The starting design was a nanobody, a single antibody domain, placed against a DUF2171 domain-containing protein from Methylovorus. The binding outcomes given here are plausible, but they and the structures behind them are computed predictions, not measurements.

Target sequence: MSVSHAILPGMPVLSAQNTKVGTVDGLEGTNLIKLTKDEQGQHHYIPKDWVASTDNAEVKLSCDEKRAVSEWLTQPN
Starting nanobody sequence: QVQLQESGGGSVQAGGSLTLSCAASGYTIKTYSMGWFRQAPGKENEGVAAIYSDGGTTTYADSVKGRFTISRDNAKDTVYLRMNSLKPEDTAIYYCASSRYGPRSGDYEMYWGQGTQVTVSS

Predicted complex (target, then binder):
């Protein structure tokens, strides 16, 4: 399911279980969301296809946190 | 110091058009990303459209794509939502929001307007 969403920088990004994955820094290209730097100063990138909703100004993902962290990118592809 | 004031809401027949405005006061919007959210009775607040501070990046909810257009006029410190082909399900209170990167702490600031009512009658 491909869904287009209104995504604003500063919105928290939450797993399907409402655990914090990151914070929106912006968009990258046509298909990625750029997250703010982690504690090592690294930006991560997640597919827009992972977004299930933007209700309540929160980017809610369809996957759990463990999967998001294991599959997110460290640079755009 | 950031204040956002929406205007342009009102009642319209299905198929009609409205343009909402969101005027910022006490500052300039040049470094802000801006967005529109809406809340229908009994529903969650949903994101409608966003336009980034870079001036070129926009996003839209699927439910409004092709019908709504967000734009910004930095010289007037105003963001707009042009709404065409309105449907009864577009009935909601529409809120303007802005965000910017905060001080050196790395936090984003998110600010909201008071809302403007849009009512679409069938």
């Amino acid at each position: 399911m491909s869904v287009s969403h209104a995504i604003l920088p500063g919105m928290p990004v939450l797993s399907a279980q409402n655990t914090k994955v990151g914070t929106v820094d912006g968009l990258e290209g046509t298909n990625l969301i750029k997250l703010t730097k982690d504690e090592q100063g690294q930006h991560h990138y997640i597919p827009k296809d992972w977004v299930a909703s933007t209700d309540n100004a929160e980017v809610k993902l369809s996957c759990d946190e463990k999967r998001a962290v294991s599959e997110w990118l460290t640079q755009p592809n | 110091q950031v204040q956002l004031q929406e205007s342009g809401g009102g009642s319209v027949q299905a198929g009609g058009s409205l343009t909402l405005s969101c005027a910022a006061s006490g500052y300039t919007i040049k470094t802000y990303s801006m967005g529109w959210f809406r809340q229908a009775p009994g529903k969650e607040n949903e994101g409608v459209a966003a336009i980034y501070s870079d001036g070129g990046t926009t996003t839209y909810a699927d439910s409004v794509k092709g019908r709504f257009t967000i734009s910004r006029d930095n010289a007037k410190d105003t963001v707009y939502l042009r709404m065409n082909s309105l449907k009864p399900e577009d009935t909601a209170i529409y809120y303007c929001a802005s965000s910017r990167y905060g001080p050196r702490s790395g936090d984003y600031e998110m600010y909201w307007g008071q809302g403007t009512q849009v009512t679409v009658s069938s």

Residues are numbered sequentially along each chain, so the nanobody numbers do not follow an antibody scheme.

The modelled nanobody sat on the target's N-terminal stretch, from Val3 to Met11, and also touched the strand around Asp25 and the loop from Thr54 to Ala57. In CDR2, the binder's Tyr52 and Thr59 both hydrogen-bonded to the backbone of the target's Ile7, and Tyr52 also lay against Pro9, Gly26 and Leu27. In CDR3, the binder's Ser99 bonded to the backbone of the target's Pro9, Tyr108 bonded to Asp25, and Met110 rested on Gly10. Framework residues completed the contact: the binder's Phe37 and Trp112 met the target's Ala57, Glu44 and Asn45 held Asn56, and Asp62 and Lys65 bonded to Ser4. This design was the first baseline.

Round 1: position 52

The edit was threonine in place of Tyr52, in the binder's CDR2. Predicted affinity decreased, and the baseline stayed as it was. Tyr52 had hydrogen-bonded to the backbone of the target's Ile7 and covered Pro9, Gly26 and Leu27. With threonine, the model gave no reliable placement, so the new contacts are unknown. A likely reason is that threonine, smaller and not aromatic, could not cover the same nonpolar surface.

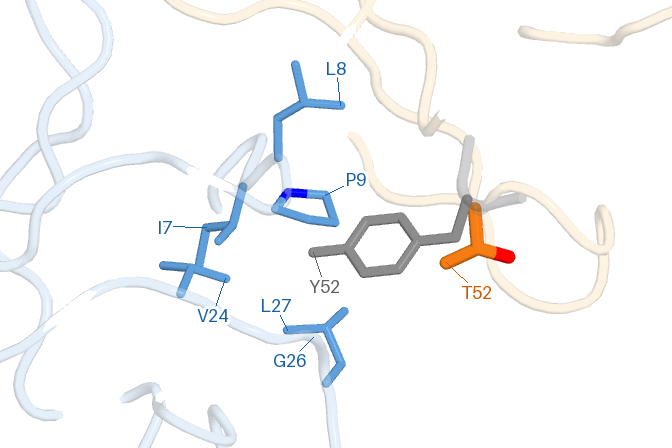
Threonine in place of the binder's Tyr52 (old side chain gray, new one orange), laid onto the earlier pose, with the target's Ile7, Leu8, Pro9, Val24, Gly26 and Leu27 in blue. Only one of the repeated predictions is pictured each time, with dashes for its possible hydrogen bonds; the text follows the consensus of the predictions, so the two can differ.

Round 2: positions 31, 57, 102 and 105

Four edits were made together: aspartate in place of Thr31 in CDR1, serine in place of Thr57 in CDR2, and leucine in place of Gly102 and glycine in place of Ser105, both in CDR3. The set was predicted to impair binding, so it was not carried forward. Of the four original residues, only Thr57 came near the target, lightly touching Leu27. The others had no lasting contact. The variant's interface could not be modelled dependably, and the contacts explain neither the drop nor which edit caused it.

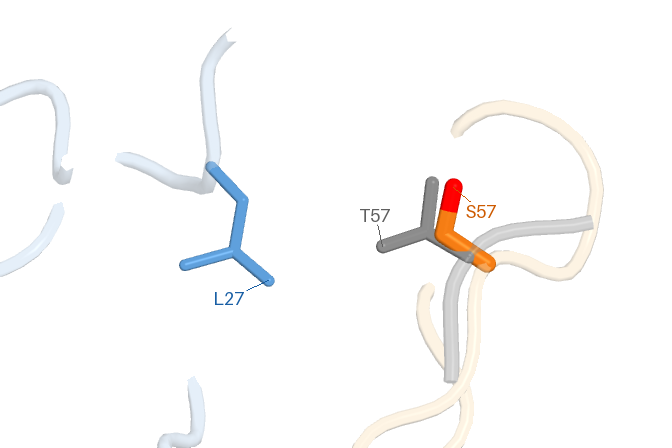
Serine in place of the binder's Thr57, laid onto the earlier pose, beside the target's Leu27.

Round 3: position 59

Here the edit was serine in place of Thr59, in CDR2. Predicted affinity increased, and the serine version became the baseline. Thr59 had hydrogen-bonded to the backbone of the target's Ile7, and Ser59 kept that bond. The two side chains are both small and carry a hydroxyl, which fits the bond's survival. The listed contacts did not otherwise change, so they do not explain the gain.

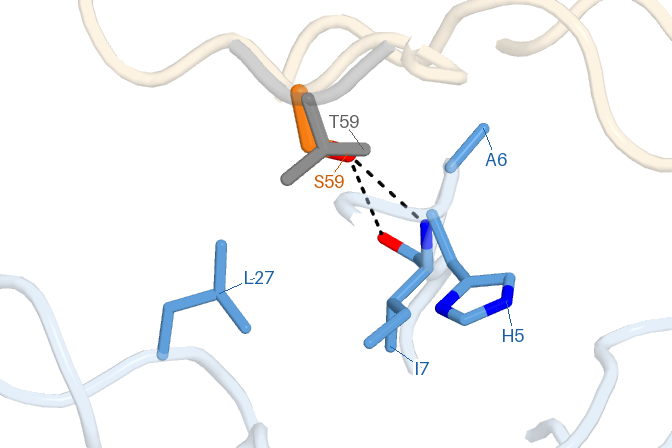
Serine in place of the binder's Thr59, near the target's His5, Ala6, Ile7 and Leu27.

Round 4: positions 52, 59, 99 and 108

This round combined glycine in place of Tyr52, lysine in place of Ser59, aspartate in place of Ser99 and histidine in place of Tyr108. Together they were predicted to impair binding severely, and the baseline was kept. All four positions had been in use: Tyr52 and Ser59 at the target's Ile7, Ser99 at Leu8 and Pro9, and Tyr108 across Pro9, Gly10, Asp25 and Thr36. None of the replacements could be placed with confidence. Losing two tyrosines at once probably cost aromatic contact, but the round cannot divide the blame.

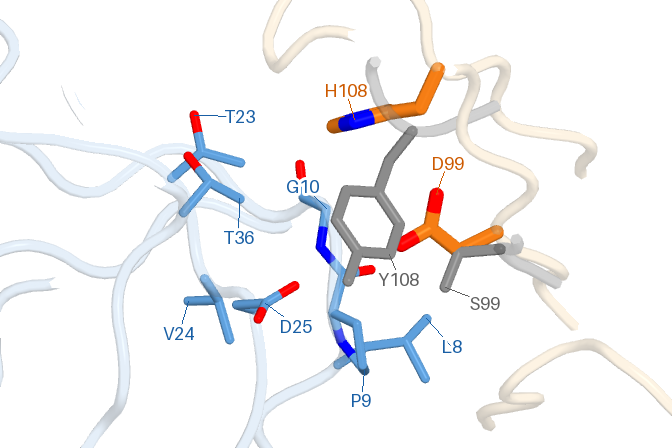
Histidine in place of the binder's Tyr108 and aspartate in place of Ser99, laid onto the earlier pose, with the target's Leu8, Pro9, Gly10, Thr23, Val24, Asp25 and Thr36.

Round 5: position 50

Asparagine in place of Ala50, in CDR2, was the only edit. It brought a large decrease in predicted affinity, and the baseline did not move. Ala50 had only grazed the target's Ala6, Ile7 and Leu8, yet it sat beside a largely nonpolar stretch. No trustworthy position emerged for asparagine. Its larger, polar side chain may have suited that surface poorly.

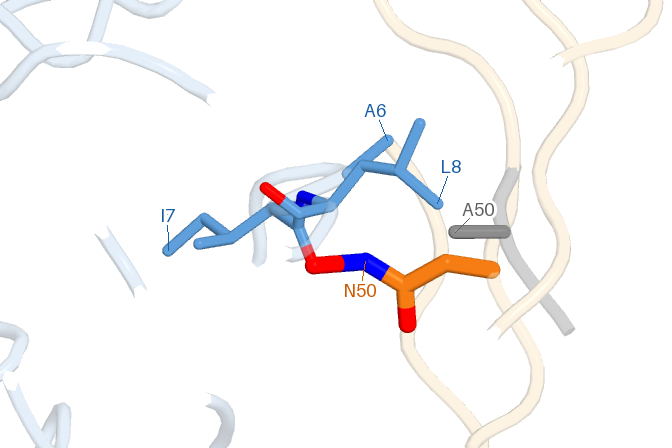
Asparagine in place of the binder's Ala50, near the target's Ala6, Ile7 and Leu8.

Round 6: position 110

The edit put phenylalanine in place of Met110, near the end of CDR3. It was predicted to improve binding and was carried forward as the new baseline. Met110 had rested on the target's Gly10 alone, whereas Phe110 reached Leu8, Gly10 and Met11. The likely benefit was a broad aromatic ring covering more of the target's nonpolar surface.

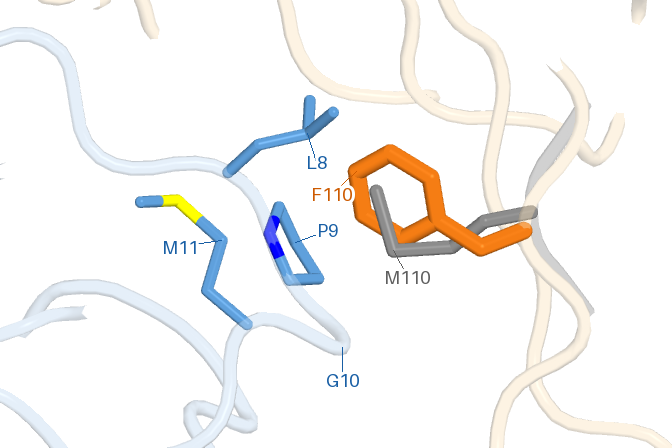
Phenylalanine in place of the binder's Met110, with the target's Leu8, Pro9, Gly10 and Met11.

Round 7: position 52

Leucine in place of Tyr52 was tried alone. Predicted affinity decreased sharply, leaving the baseline unchanged. The tyrosine had paired a hydrogen bond to the backbone of the target's Ile7 with contact across Pro9, Gly26 and Leu27. Leucine is nonpolar but has neither a hydroxyl nor an aromatic ring, and its placement was not reliable. The result suggests that greasiness alone was not enough here.

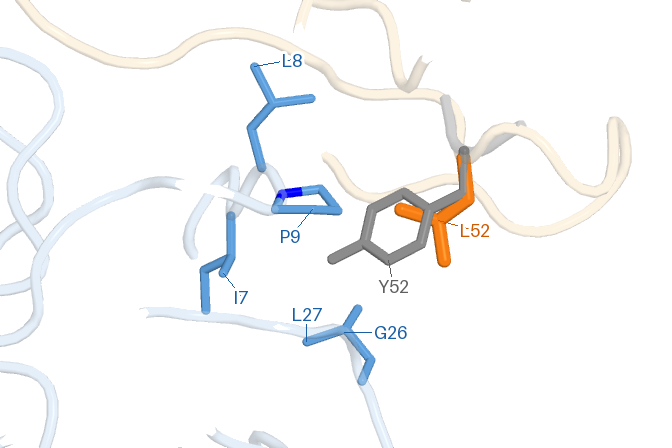
Leucine in place of the binder's Tyr52, laid onto the earlier pose, with the target's Ile7, Leu8, Pro9, Gly26 and Leu27.

Round 8: position 50

The edit was methionine in place of Ala50. It was predicted to impair binding by a wide margin, and the baseline stood. As before, the alanine only skimmed the target's Ala6, Ile7 and Leu8. Methionine matches the nonpolar character of those residues, but the model could not settle its pose. Since polar asparagine had also done badly here, size is the more likely common problem.

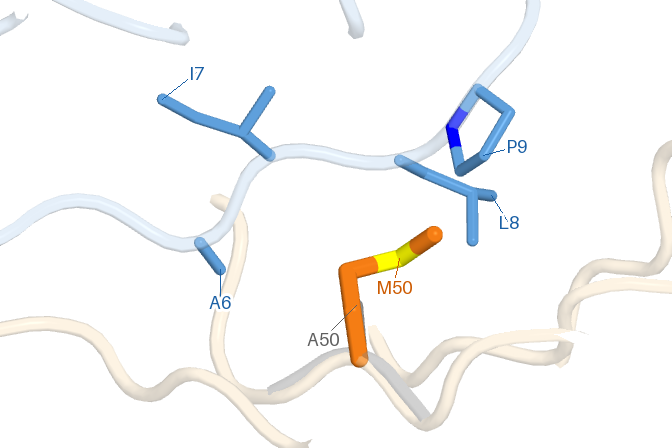
Methionine in place of the binder's Ala50, laid onto the earlier pose, with the target's Ala6, Ile7, Leu8 and Pro9.

Round 9: position 99

Tyrosine replaced Ser99, at the start of CDR3. The predicted loss of affinity was large, so the edit was dropped. Ser99 had made a hydrogen bond to the backbone of the target's Pro9. Tyrosine also has a hydroxyl, but it is far bulkier, and no dependable contacts could be assigned to it. A small side chain probably fitted this close contact better.

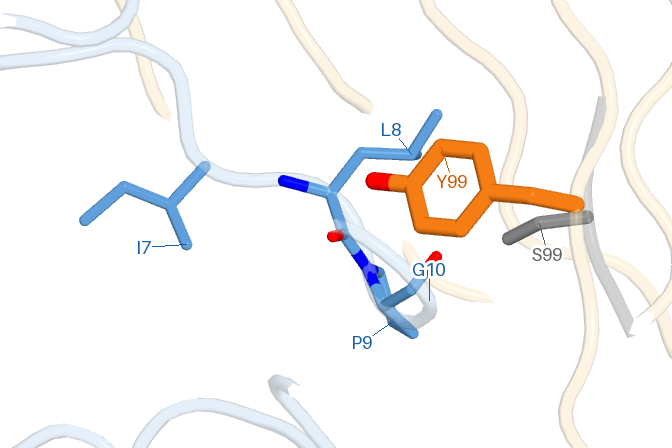
Tyrosine in place of the binder's Ser99, laid onto the earlier pose, with the target's Ile7, Leu8, Pro9 and Gly10.

Round 10: positions 35, 57, 59 and 99

The edits were proline in place of Gly35 in CDR1, serine in place of Thr57 and tyrosine in place of Ser59 in CDR2, and threonine in place of Ser99 in CDR3. This combination was predicted to impair binding strongly, and the baseline remained. Gly35 and Thr57 had made only marginal contact, with the target's Leu8 and Leu27 respectively. Ser59 and Ser99 had supplied hydrogen bonds to the backbones of Ile7 and Pro9. The new interface was not resolved, and the effects of the four edits cannot be separated.

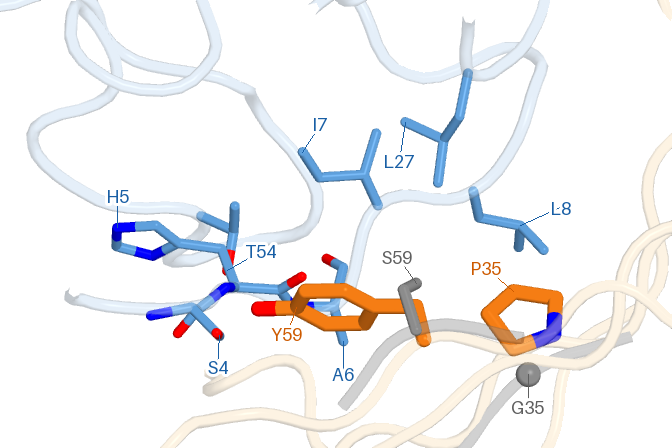
Tyrosine in place of the binder's Ser59 and proline in place of Gly35, laid onto the earlier pose, with the target's Ser4, His5, Ala6, Ile7, Leu8, Leu27 and Thr54.

Round 11: position 33

A single edit placed threonine at Ser33, in CDR1. Predicted affinity decreased greatly, and the baseline was retained. Ser33 had lain against the target's Pro9, but the model offered no firm position for threonine. The change adds only a little bulk, which may have been unwelcome against Pro9. The contacts alone do not account for so large a drop.

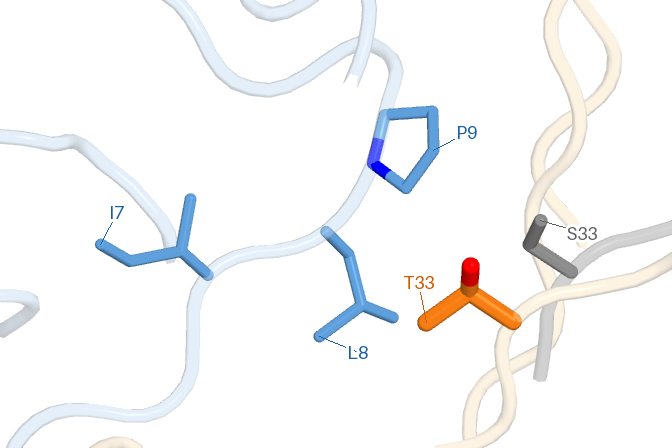
Threonine in place of the binder's Ser33, near the target's Ile7, Leu8 and Pro9.

Round 12: positions 52, 59, 108 and 110

Four edits came together: tryptophan in place of Tyr52, aspartate in place of Ser59, tryptophan in place of Tyr108 and leucine in place of Phe110. They were predicted to impair binding, and the baseline held. This interface could be modelled. Trp52 kept the bond to the backbone of the target's Ile7 and spread over more residues, while Asp59 gained a salt bridge with the target's Lys48. Against that, Trp108 lost the hydrogen bonds to Asp25, and Leu110 touched only Gly10. The binder's Glu44 also lost its bond to the target's Asn56 and came close to Asp55, which has the same charge. The gains apparently did not offset the losses, though no single edit can be blamed.

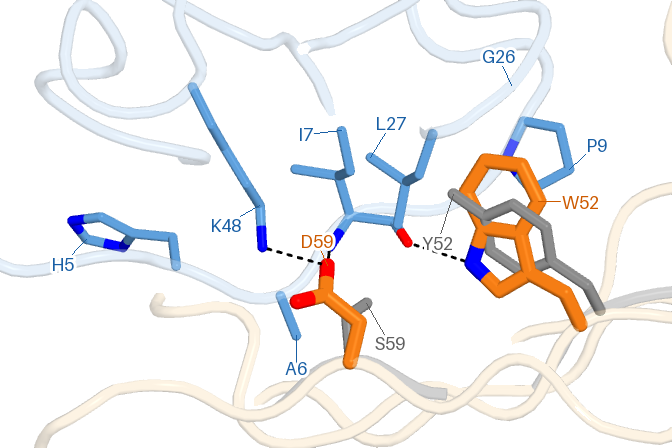
Tryptophan in place of the binder's Tyr52 and aspartate in place of Ser59, with the target's His5, Ala6, Ile7, Pro9, Gly26, Leu27 and Lys48.

Round 13: position 59

Tryptophan in place of Ser59 was tested by itself. A large fall in predicted affinity followed, and the baseline was not replaced. The serine's hydrogen bond to the backbone of the target's Ile7 had been its one recorded contact. Tryptophan could not be positioned with confidence. Its much larger side chain probably did not fit where serine had.

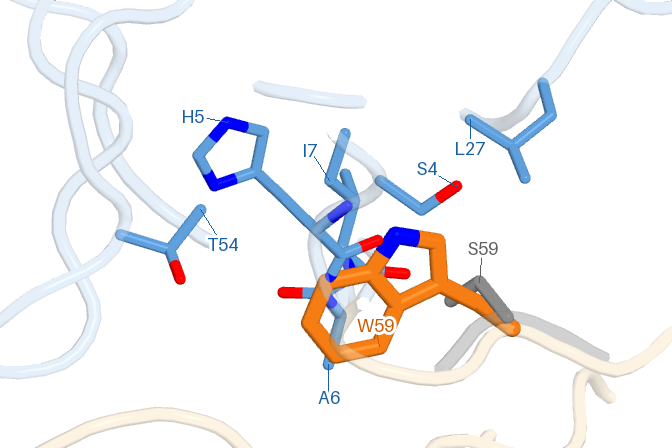
Tryptophan in place of the binder's Ser59, laid onto the earlier pose, with the target's Ser4, His5, Ala6, Ile7, Leu27 and Thr54.

Round 14: position 59

At the same position, tyrosine took the place of Ser59. It too was predicted to impair binding severely, so the baseline kept its serine. This time the contacts were visible. Tyr59 lay against the target's Leu27 but no longer bonded to the backbone of Ile7. Elsewhere, the binder's Asp62 lost its side-chain bond to the target's Ser4, and Phe110 lost Gly10 and Met11. The bulk of tyrosine may have disturbed the neighbouring fit.

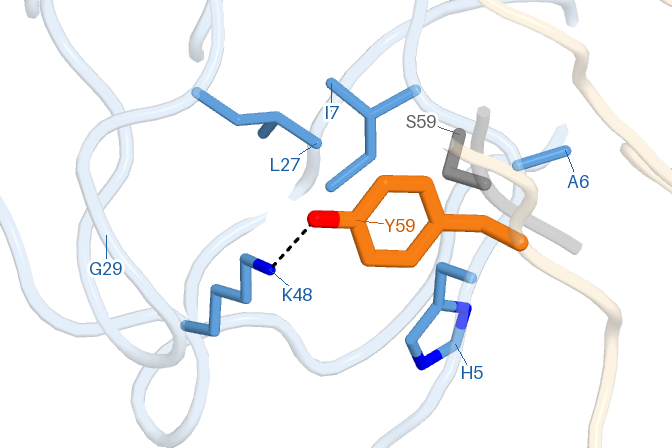
Tyrosine in place of the binder's Ser59, with the target's His5, Ala6, Ile7, Leu27, Gly29 and Lys48.

Round 15: positions 56, 59, 101 and 105

This set held isoleucine in place of Gly56 and threonine in place of Ser59, both in CDR2, with lysine in place of Tyr101 and threonine in place of Ser105, both in CDR3. Predicted affinity increased, and all four edits entered the baseline. Position 59 thus returned to its starting residue. Thr59 kept the bond to the backbone of the target's Ile7 and added contact with Ala6. Tyr101 had made no steady contact, but Lys101 formed a salt bridge with the target's Asp25, a natural match of opposite charges. Positions 56 and 105 touched nothing steadily before or after. The backbones of the binder's Asn45, Tyr60 and Asp62 also gained bonds to the target. The salt bridge is a plausible contributor, but the gain belongs to the set.

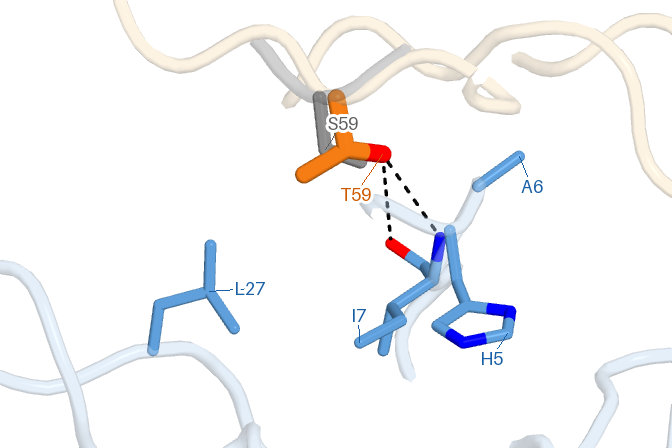
Threonine in place of the binder's Ser59, near the target's His5, Ala6, Ile7 and Leu27.

Round 16: positions 50, 52, 59 and 108

The edits were lysine in place of Ala50, leucine in place of Tyr52, histidine in place of Thr59 and histidine in place of Tyr108. As a group they were predicted to impair binding heavily, and the baseline was unchanged. Ala50 now lay against the target's Leu8, Tyr52 and Thr59 bonded to the backbone of Ile7, and Tyr108 bonded to Asp25. No replacement had a dependable pose. Leucine at position 52 had already done badly alone, but the other three edits cannot be judged separately here.

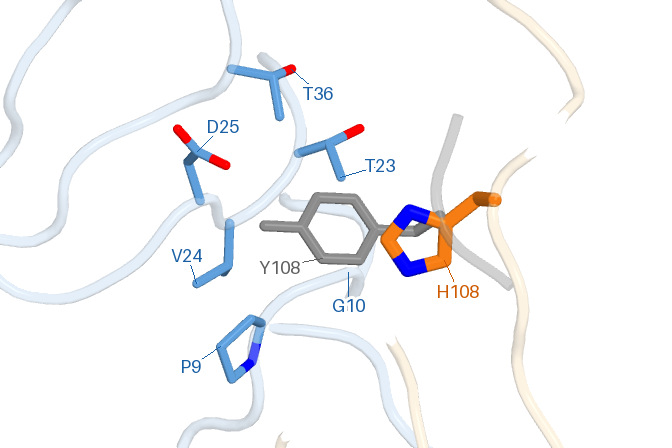
Histidine in place of the binder's Tyr108, laid onto the earlier pose, with the target's Pro9, Gly10, Thr23, Val24, Asp25 and Thr36.

Round 17: positions 50, 99, 101 and 110

Tryptophan in place of Ala50 was combined with tyrosine in place of Ser99, tyrosine in place of Lys101 and histidine in place of Phe110. Predicted affinity decreased by a large amount, and none of the edits was kept. The original residues had covered the target's Leu8, bonded to the backbone of Pro9, paired with the charge of Asp25, and lain across Leu8, Gly10 and Met11. The replacements could not be placed reliably. Removing Lys101 also removed a positive charge facing Asp25, but its share of the loss is unknown.

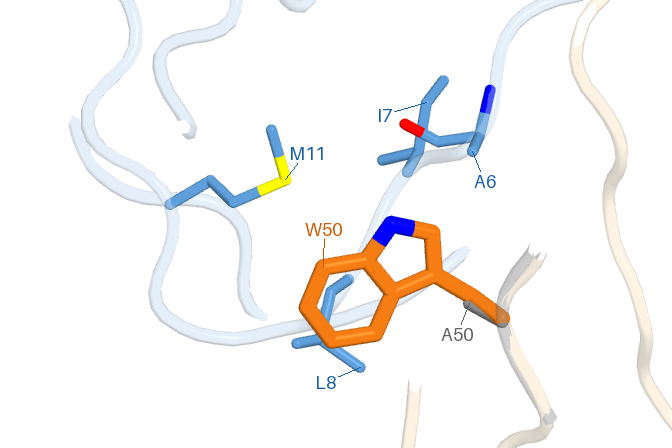
Tryptophan in place of the binder's Ala50, laid onto the earlier pose, with the target's Ala6, Ile7, Leu8 and Met11.

Round 18: position 59

Aspartate in place of Thr59 was the sole edit. It was predicted to impair binding, and threonine stayed in the baseline. Asp59 kept the bond to the backbone of the target's Ile7, touched Ala6 and Leu27, and formed a salt bridge with Lys48. Meanwhile, the binder's Glu44 and Asn45 lost their hydrogen bonds to the target's Asn56, and Glu44 came near the like-charged Asp55. The new salt bridge probably did not repay the losses around Asn56.

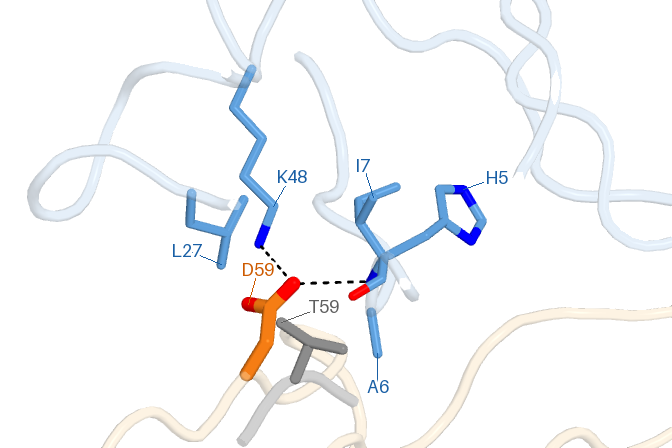
Aspartate in place of the binder's Thr59, with the target's His5, Ala6, Ile7, Leu27 and Lys48.

Round 19: position 110

The edit was arginine in place of Phe110. Predicted affinity decreased, and the baseline kept its phenylalanine. Phe110 had covered the target's Leu8, Gly10 and Met11. Arg110 made only glancing contact with Gly10, Met11, Pro12 and Ala57. The binder's Tyr108 gained contact with the target's Thr23, while the backbone of Asn45 lost a bond to Asn56. A charged side chain was probably a poor substitute for an aromatic one on this nonpolar patch.

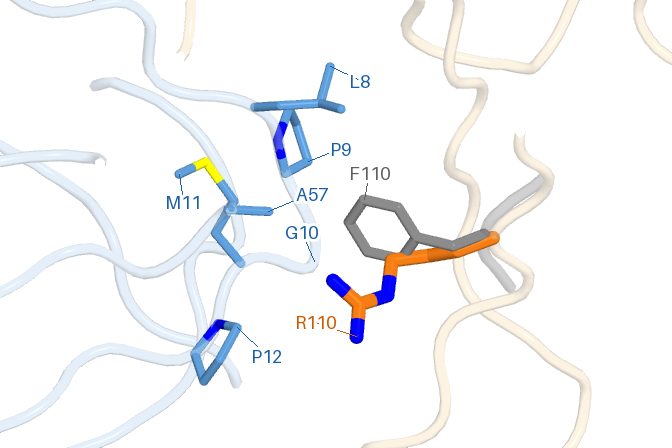
Arginine in place of the binder's Phe110, with the target's Leu8, Pro9, Gly10, Met11, Pro12 and Ala57.

The final design

The best design was the baseline set in round 15. It differs from the start by isoleucine in place of Gly56, lysine in place of Tyr101, threonine in place of Ser105 and phenylalanine in place of Met110. Its predicted affinity was far higher than that of the starting design.

Final nanobody sequence: QVQLQESGGGSVQAGGSLTLSCAASGYTIKTYSMGWFRQAPGKENEGVAAIYSDGITTTYADSVKGRFTISRDNAKDTVYLRMNSLKPEDTAIYYCASSRKGPRTGDYEFYWGQGTQVTVSS

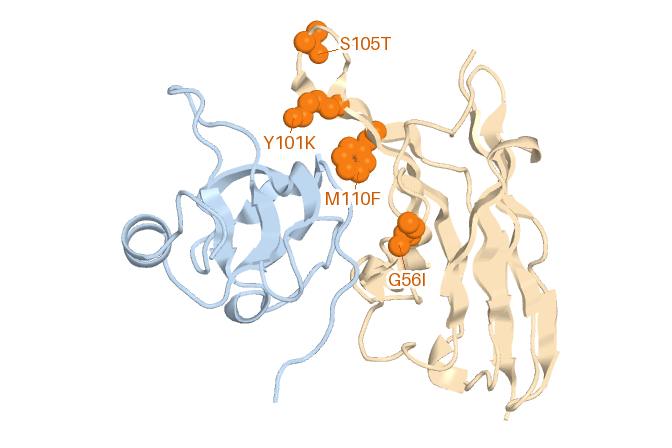
The whole final complex, with the target in pale blue, the nanobody in pale orange, and the side chains that differ from the start as orange spheres.

What this target wants from a binder

The predictions favor a binder that lies closely along the target's Val3 to Met11 stretch, with support from Asp25 and Asn56. At binder position 52, they favor tyrosine, which joins a hydrogen bond at Ile7 to aromatic cover over Pro9, Gly26 and Leu27. Threonine and leucine each did worse alone. Tryptophan kept these contacts but appeared only in a losing combination, so it remains an open question.

Position 110 favors a large aromatic, nonpolar side chain against Leu8, Gly10 and Met11. Phenylalanine beat methionine, and arginine lost ground. Leucine and histidine were tried only alongside other edits.

Positions 33, 50 and 99 favor staying small, as serine, alanine and serine. Threonine at 33, asparagine or methionine at 50, and tyrosine at 99 were each strongly unfavorable alone. Position 59 favors a small, uncharged side chain with a hydroxyl. Tryptophan and tyrosine there were strongly unfavorable, and aspartate was worse despite its salt bridge. Serine beat threonine in one direct comparison, but threonine returned within a winning set, so the choice between them is unsettled.

Lysine at position 101 is a reasonable partner for the target's Asp25, though it was never tested alone. Tyrosine at 108 also serves Asp25 and touches Pro9, Gly10 and Thr36. Every set that replaced it lost, but always with other edits present. The roles of isoleucine at 56 and threonine at 105 are unexplained.

The main things to avoid are bulk where the binder runs close to the target, charge on the nonpolar patch around Leu8 and Met11, and any new contact that costs the hydrogen bonds at Asn56.